Side-chain substitutions in a minibinder for an N-acetyltransferase domain-containing protein

The surface that this 84-residue minibinder covers belongs to an N-acetyltransferase domain-containing protein. It combines nonpolar and aromatic side chains from strands and a helix with loops that carry charged and polar groups.

Target sequence: MLQRVEHLEIDPIKKVLKHATGPSEASLLKAVSMYKNDQAVLYKYGNKGCIGIALNHTNRARMCHIAVDEKYRNQGIALQMIKEIIRKYELTYIEAETDTEAVGFYKKCKFKIKSLGEKHPGVERFHCYLENEQLKSM

Starting binder sequence: MEPEEVLRELEEMGVLPEVLAFARVAIARRYNLAAIRVAGKVLQKKLRSGMDPDEAARKVYIDFFGSEESADRFVREVKEEAAR

Backbone model:
């Protein structure tokens, strides 16, 4: 069951969020600011994982961050968090942008995958999304 | 999205006054507007199902915005807003 992260700066889940924000303290501070200012909303699954989403349009979301504590990986927690977000917001569209290392997860979750090419030399990015009928089967 | 758009959408749906009060309190707290819009729709459904207004507001608040610890204060503010 997802819970809204009300005070991210003091919530233990911040350590889990760090897995998704990039290596620098600046990247983590930027993410903390984004959720503090409610520009996106962050949810946690106990102390095991978190998912942050931007709600730009009615029934559409972009996943800004998704992370699972290393002790709980490969137990379906990330997929469960995505399913709960889809249901909670009655989404008809959900998307993420990812890399070669993570795209396999989205493929296993039946996301449609579109290469965005190499935005930096040697770094391929992917647009991953679910829409309409596929969301209903989740 | 603007606060006015969320309130207008809810009004056009014909929601109960308690739903508009809920949305106004959430807007004043600067919660995410898209989340407020969805929360308002969920609250309307719970109220139409016959759930007690305070219980419904409490459950929706906890589900979308905050903790059980902060829920009583939020529900009290909604009641005060609805009485204006």

The target's Val41, Tyr43 and Leu55 lie in strands, Lys88 and Tyr89 in a helix, and Arg4, Glu6, Asp38 and Thr58 in loops. All structures and binding outcomes here are computed, not measured. Each step makes one substitution in the parent sequence, the best binder so far, and is judged against it.

Q: The binder's Ser67, in a loop, hydrogen-bonds to the target's Glu6. What does Ser67Gly do?

A: It is predicted to be neutral, and the parent sequence stays. Glycine bonds to Glu6 through its backbone, which may compensate for the missing hydroxyl, although the binder's Tyr61 loses its own bond to Glu6.

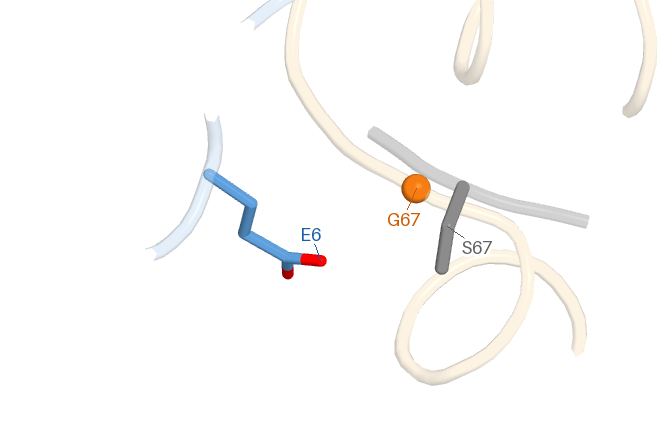
Ser67Gly beside target Glu6, with the old side chain in gray, the new residue in orange and the target in blue. Dashes in these pictures mark polar contacts in a single prediction; the text follows the consensus of the predictions, so the two can differ.

Q: Its loop neighbor Gly66 brushes the target's Arg4 and Glu6. How does Gly66Ala fare?

A: The modelled interaction gets weaker, so glycine stays. The variant cannot be placed reliably on the target; perhaps the loop needs a backbone conformation that glycine adopts more easily.

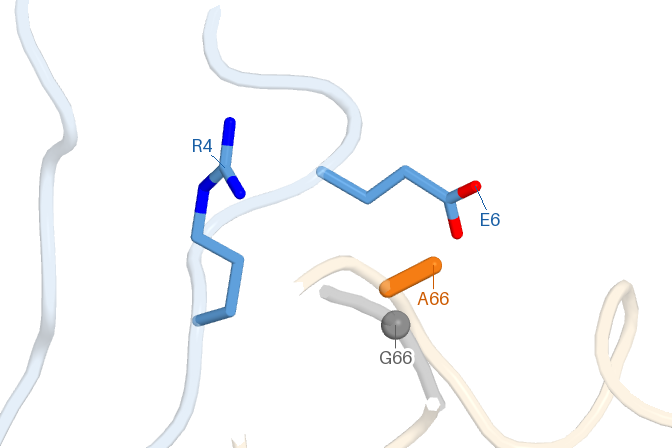
Gly66Ala with target Arg4 and Glu6.

Q: Arg37, in the binder's third helix, rests against the target's Thr58. What follows from Arg37Leu?

A: The binder is more likely to bind, by the model, and Leu37 enters the parent sequence. Leucine also rests against Thr58, so the contacts alone do not explain the gain. It may meet the threonine's methyl group without the cost of confining a long, charged chain.

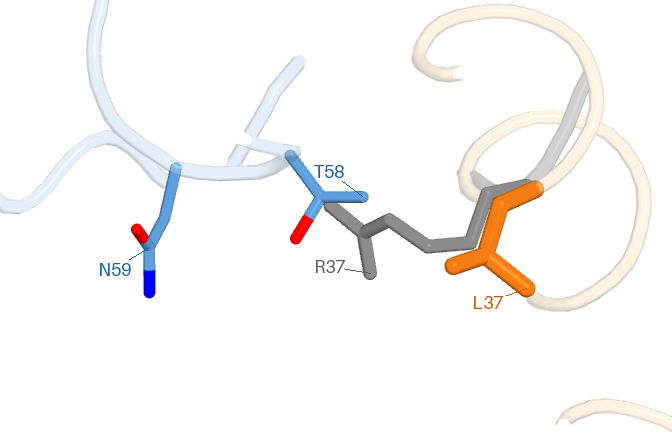
Arg37Leu with target Thr58 and Asn59.

Q: Ala35, in the same helix, lightly contacts the target's Leu55 and Tyr89. What about Ala35Trp?

A: It is predicted to be severely damaging and is dropped. No dependable complex emerges, probably because the indole ring needs more room than this spot offers.

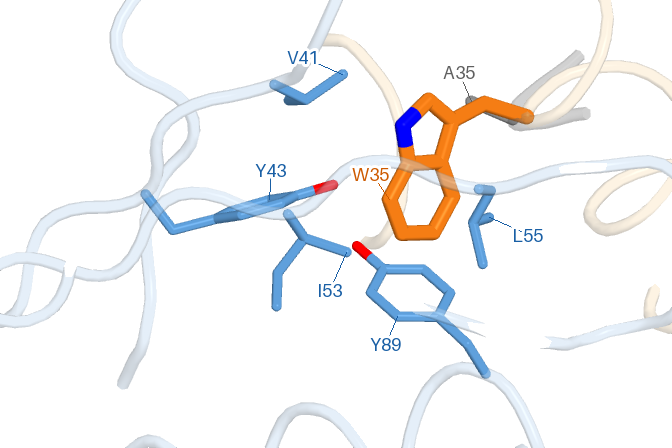
Ala35Trp with target Val41, Tyr43, Ile53, Leu55 and Tyr89.

Q: The binder's loop residue Tyr31 grazes the target's Asp38. What happens with Tyr31Lys?

A: The modelled interaction gets much weaker, and tyrosine remains. The binding arrangement becomes uncertain, suggesting that a positive charge near the aspartate cannot replace what tyrosine provides.

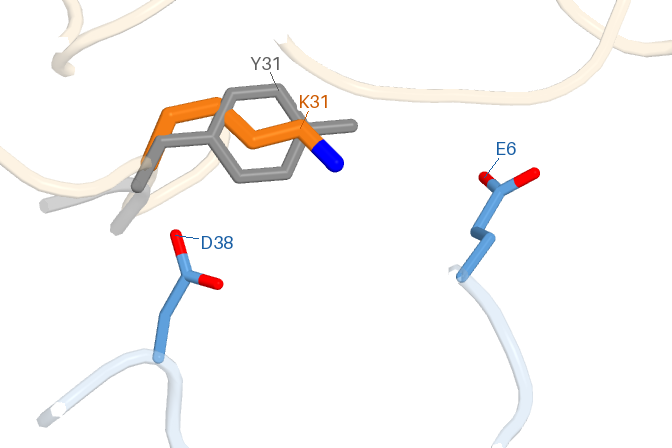
Tyr31Lys with target Glu6 and Asp38.

Q: Phe64, in the binder's fourth helix, lies against the target's Lys88 and Tyr89. How does Phe64Tyr compare?

A: It is predicted to be tolerated, with no clear gain, so the parent sequence keeps phenylalanine. Tyrosine preserves the packing and adds a hydrogen bond to the backbone of Lys88, which may only repay the cost of taking its hydroxyl out of water.

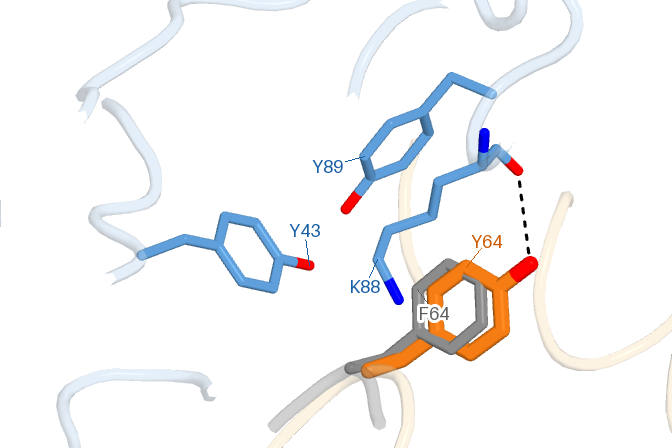
Phe64Tyr with target Tyr43, Lys88 and Tyr89.

Q: What if Phe64Met replaces that ring against Lys88 and Tyr89 with a flexible chain?

A: By the model, this variant is far less likely to bind, and it is set aside. It finds no convincing position on the target, so nonpolar character alone appears insufficient here.

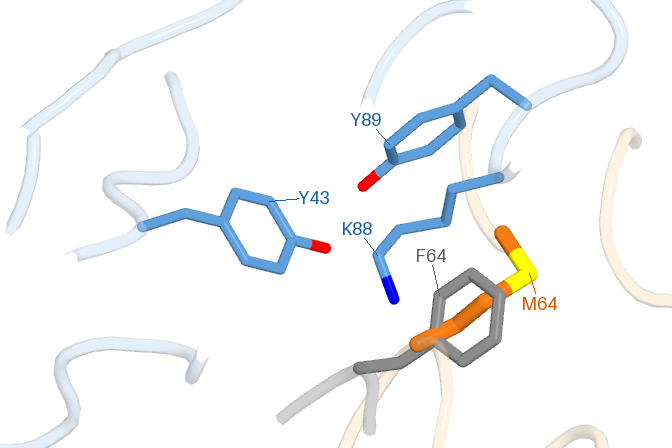
Phe64Met with target Tyr43, Lys88 and Tyr89.

Q: Asn32, in a binder loop, hydrogen-bonds to the backbone of the target's Asp38 and leans on Val41. What does Asn32Trp bring?

A: The prediction is strongly deleterious, and asparagine stays. The complex is poorly defined, plausibly because a bulky indole cannot reproduce the small amide's bond to the backbone.

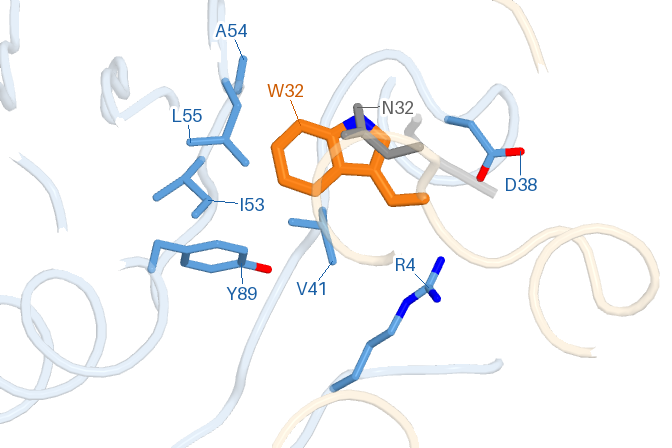
Asn32Trp with target residues including Asp38, Val41, Leu55 and Tyr89.

Q: Back at the binder's Tyr31, with its slight contact to the target's Asp38, what does Tyr31Ala do?

A: Binding becomes far less likely in the model, and the parent sequence stands. No trustworthy placement is found. Since both lysine and alanine fare badly, the ring may help shape the loop, a role its slight contact would not reveal.

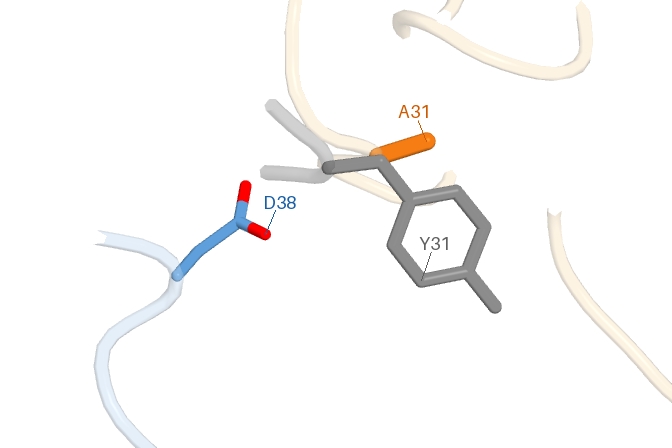
Tyr31Ala with target Asp38.

Q: In the current parent sequence, Ser67 only skims the target's Glu6. How does Ser67Lys fare?

A: This step is predicted to be very damaging and is discarded. Despite the opposite charges, no reliable complex forms in the model. As glycine is tolerated, the loop probably needs a small residue here.

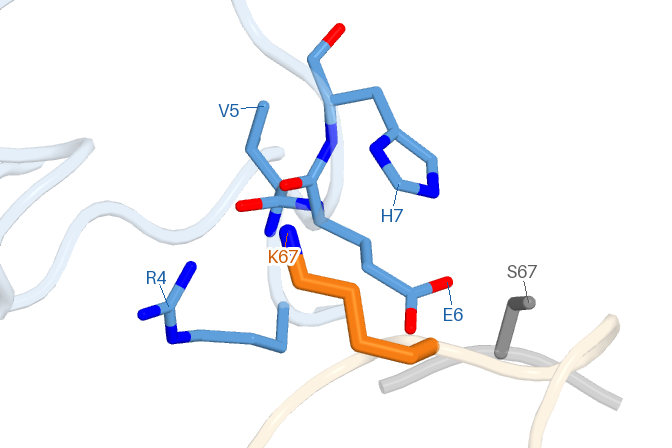
Ser67Lys, laid onto the earlier design's pose, with target Arg4, Val5, Glu6 and His7.

Q: Phe64Trp enlarges the binder ring that meets the target's Lys88 and Tyr89. What is the result?

A: The modelled interaction gets far weaker, so phenylalanine is retained. The binder's position is unresolved; the fused rings may be too wide for this site.

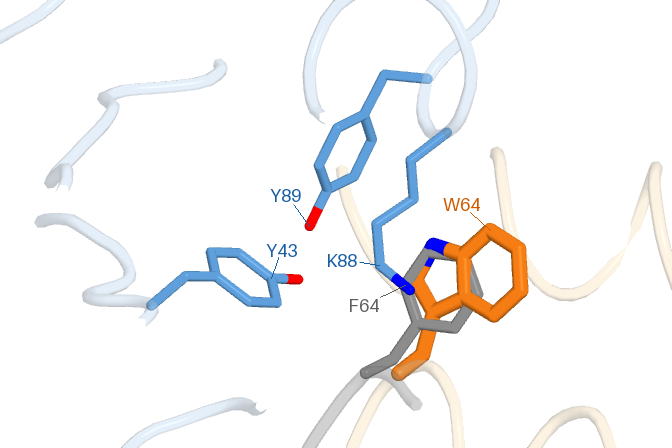
Phe64Trp with target Tyr43, Lys88 and Tyr89.

Q: Ile62, in the binder's fourth helix, makes no lasting contact with the target. What does Ile62Met do?

A: It is predicted to be highly deleterious and is not kept. No dependable arrangement appears, and target contacts cannot explain why. Isoleucine may support the binder's own fold.

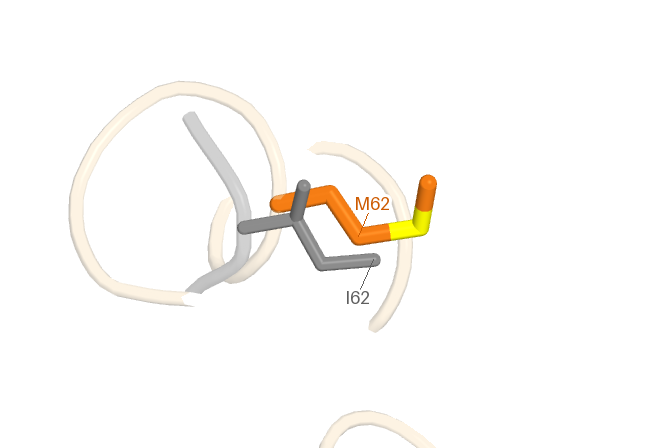
Ile62Met, with no target residue close enough to be drawn.

Q: Asn32Thr puts another small polar residue where the binder meets the target's Asp38 backbone and Val41. How does it compare?

A: The variant is much less likely to bind, by the model, and Asn32 stays. Its docking is uncertain. Together with the tryptophan result, this suggests that the amide's particular reach and geometry matter.

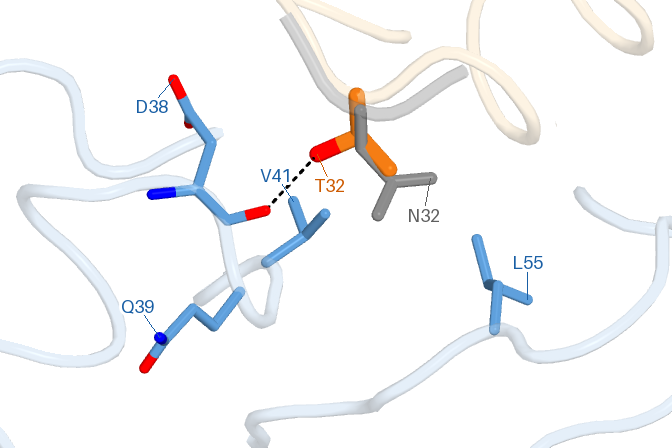
Asn32Thr with target Asp38, Gln39, Val41 and Leu55.

Q: Phe65, in the binder's fourth helix, makes glancing contact with the target's Arg4 and Glu6. What comes of Phe65Tyr?

A: The modelled interaction weakens sharply, and the substitution is dropped. There is no well-defined complex to inspect, but the hydroxyl may make the side chain too long or too polar for its surroundings.

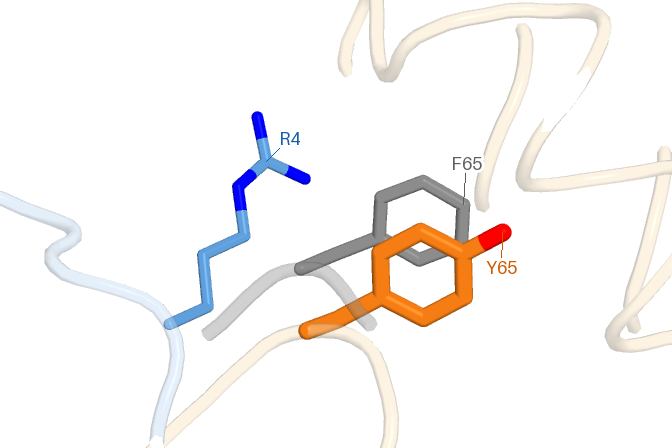
Phe65Tyr with target Arg4.

Q: What does Ala35Ile do where the binder just reaches the target's Leu55 and Tyr89?

A: It is predicted to be heavily damaging, so alanine remains. As with tryptophan, the model cannot settle on a placement, which points to a space that admits only a small side chain.

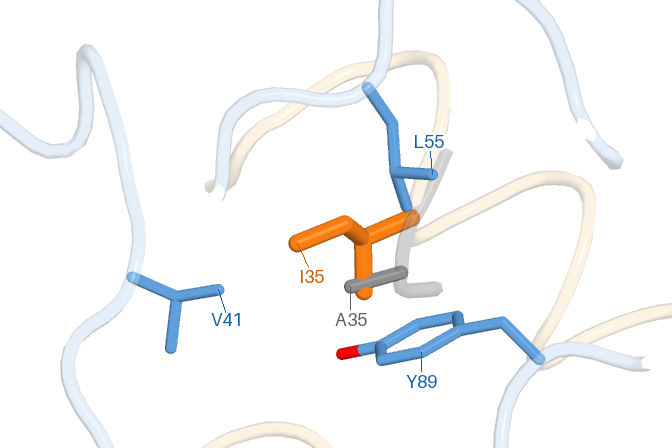
Ala35Ile with target Val41, Leu55 and Tyr89.

Q: Phe64Ile offers the target's Lys88 and Tyr89 a branched chain in place of the binder's ring. What follows?

A: The model makes binding far less likely, and the parent sequence is unchanged. No credible complex results. Isoleucine presumably lacks the flat face that suits the lysine's hydrocarbon stem and the tyrosine ring.

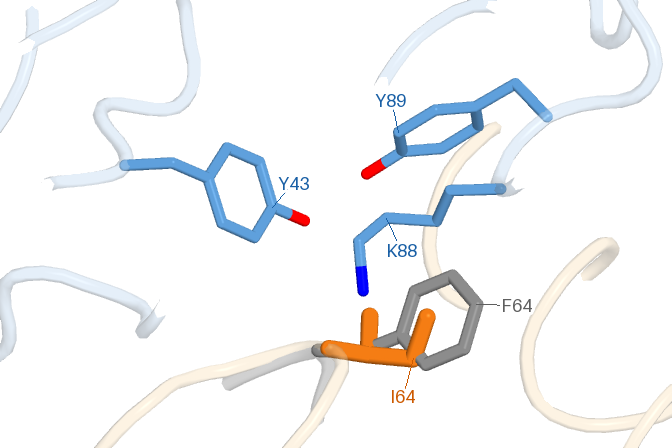
Phe64Ile, laid onto the earlier design's pose, with target Tyr43, Lys88 and Tyr89.

Q: Phe65Leu also trades a binder ring for a branched chain, here at the fringe of the target's Arg4 and Glu6. How does it fare?

A: It is predicted to be advantageous and joins Arg37Leu in the parent sequence. The Leu65 backbone hydrogen-bonds to Arg4. Elsewhere, binder Tyr31 gains a hydrogen bond to target Glu6, binder Asn32 settles against target Asp38, and the backbone of binder Asp63 bonds to target Tyr43. The smaller side chain may let the whole binder sit closer, consistent with the loss predicted for the larger tyrosine.

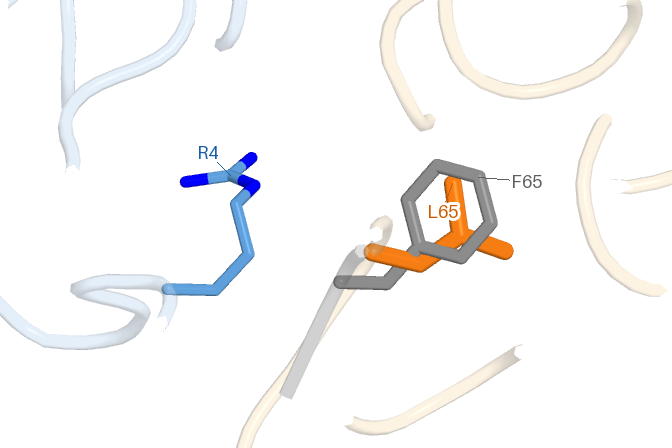
Phe65Leu with target Arg4.

Q: Lys45, in the binder's third helix, forms a salt bridge with the target's Glu90. What does Lys45Asn do?

A: The modelled interaction gets stronger, and Asn45 is carried forward. It has no persistent contact with the target, so the contacts leave this gain unexplained. The salt bridge may contribute little, as is common when water competes for the charges.

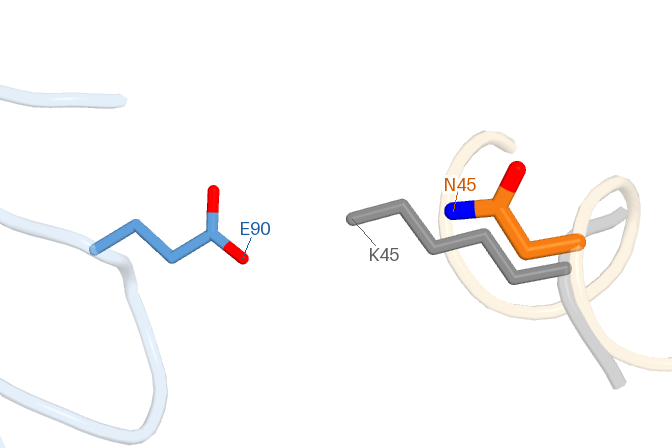
Lys45Asn with target Glu90.

Q: The binder's Phe64 still lies against the target's Lys88 and Tyr89, and its backbone now bonds to Arg4. What does Phe64Tyr do in this parent sequence?

A: Here it is predicted to be strongly deleterious, and phenylalanine stays. The variant has no reliable placement. Phe65Leu and Lys45Asn have both arrived since tyrosine was tolerated, and an altered fit may leave no room for its hydroxyl.

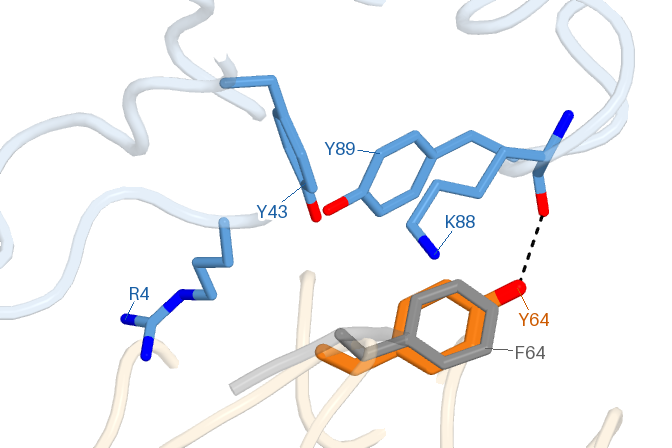
Phe64Tyr with target Arg4, Tyr43, Lys88 and Tyr89.

The best design of the series is Arg37Leu/Lys45Asn/Phe65Leu. By the model, it is far more likely to bind than the starting design, and its interface is predicted with confidence.

Final binder sequence: MEPEEVLRELEEMGVLPEVLAFARVAIARRYNLAAILVAGKVLQNKLRSGMDPDEAARKVYIDFLGSEESADRFVREVKEEAAR

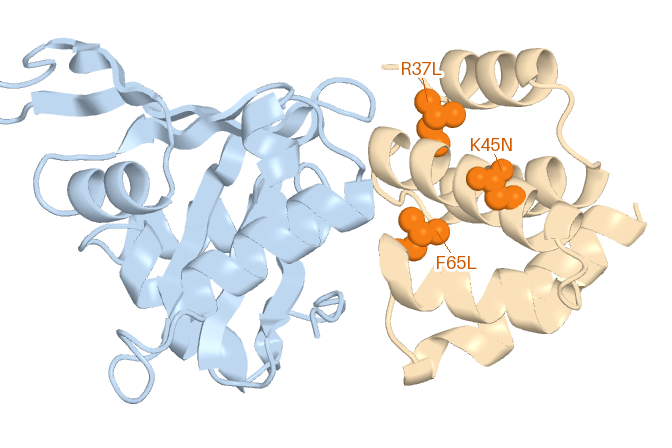
The whole final complex, with the target in pale blue, the binder in pale orange and the side chains that differ from the start as orange spheres.

What, then, does this target want? The predictions favor nonpolar packing from the binder's helices: Ala34 against the target's Leu55, Leu37 against Thr58, Val38 against Thr58 and Tyr89, and Phe64 against Lys88 and Tyr89. Hydrogen bonds complete the interface. The binder's Tyr31, Tyr61, Ser67 and Ser70 offer hydroxyls to the target's Glu6, its Asn32 reaches the target backbone at Asp38 and Gln39, and its own backbone from Asp63 to Leu65 engages the target's Arg4, Tyr43 and Lys88.

Among the binder residues compared, the predictions favor tyrosine at 31, asparagine at 32, phenylalanine at 64, leucine at 37 and 65, and asparagine over the salt-bridging lysine at 45. They disfavor added bulk at Ala35, Gly66 and Ser67, tyrosine at 65, and methionine in place of Ile62. At 64 they disfavor methionine, isoleucine and tryptophan, while tolerance of tyrosine depends on the rest of the sequence.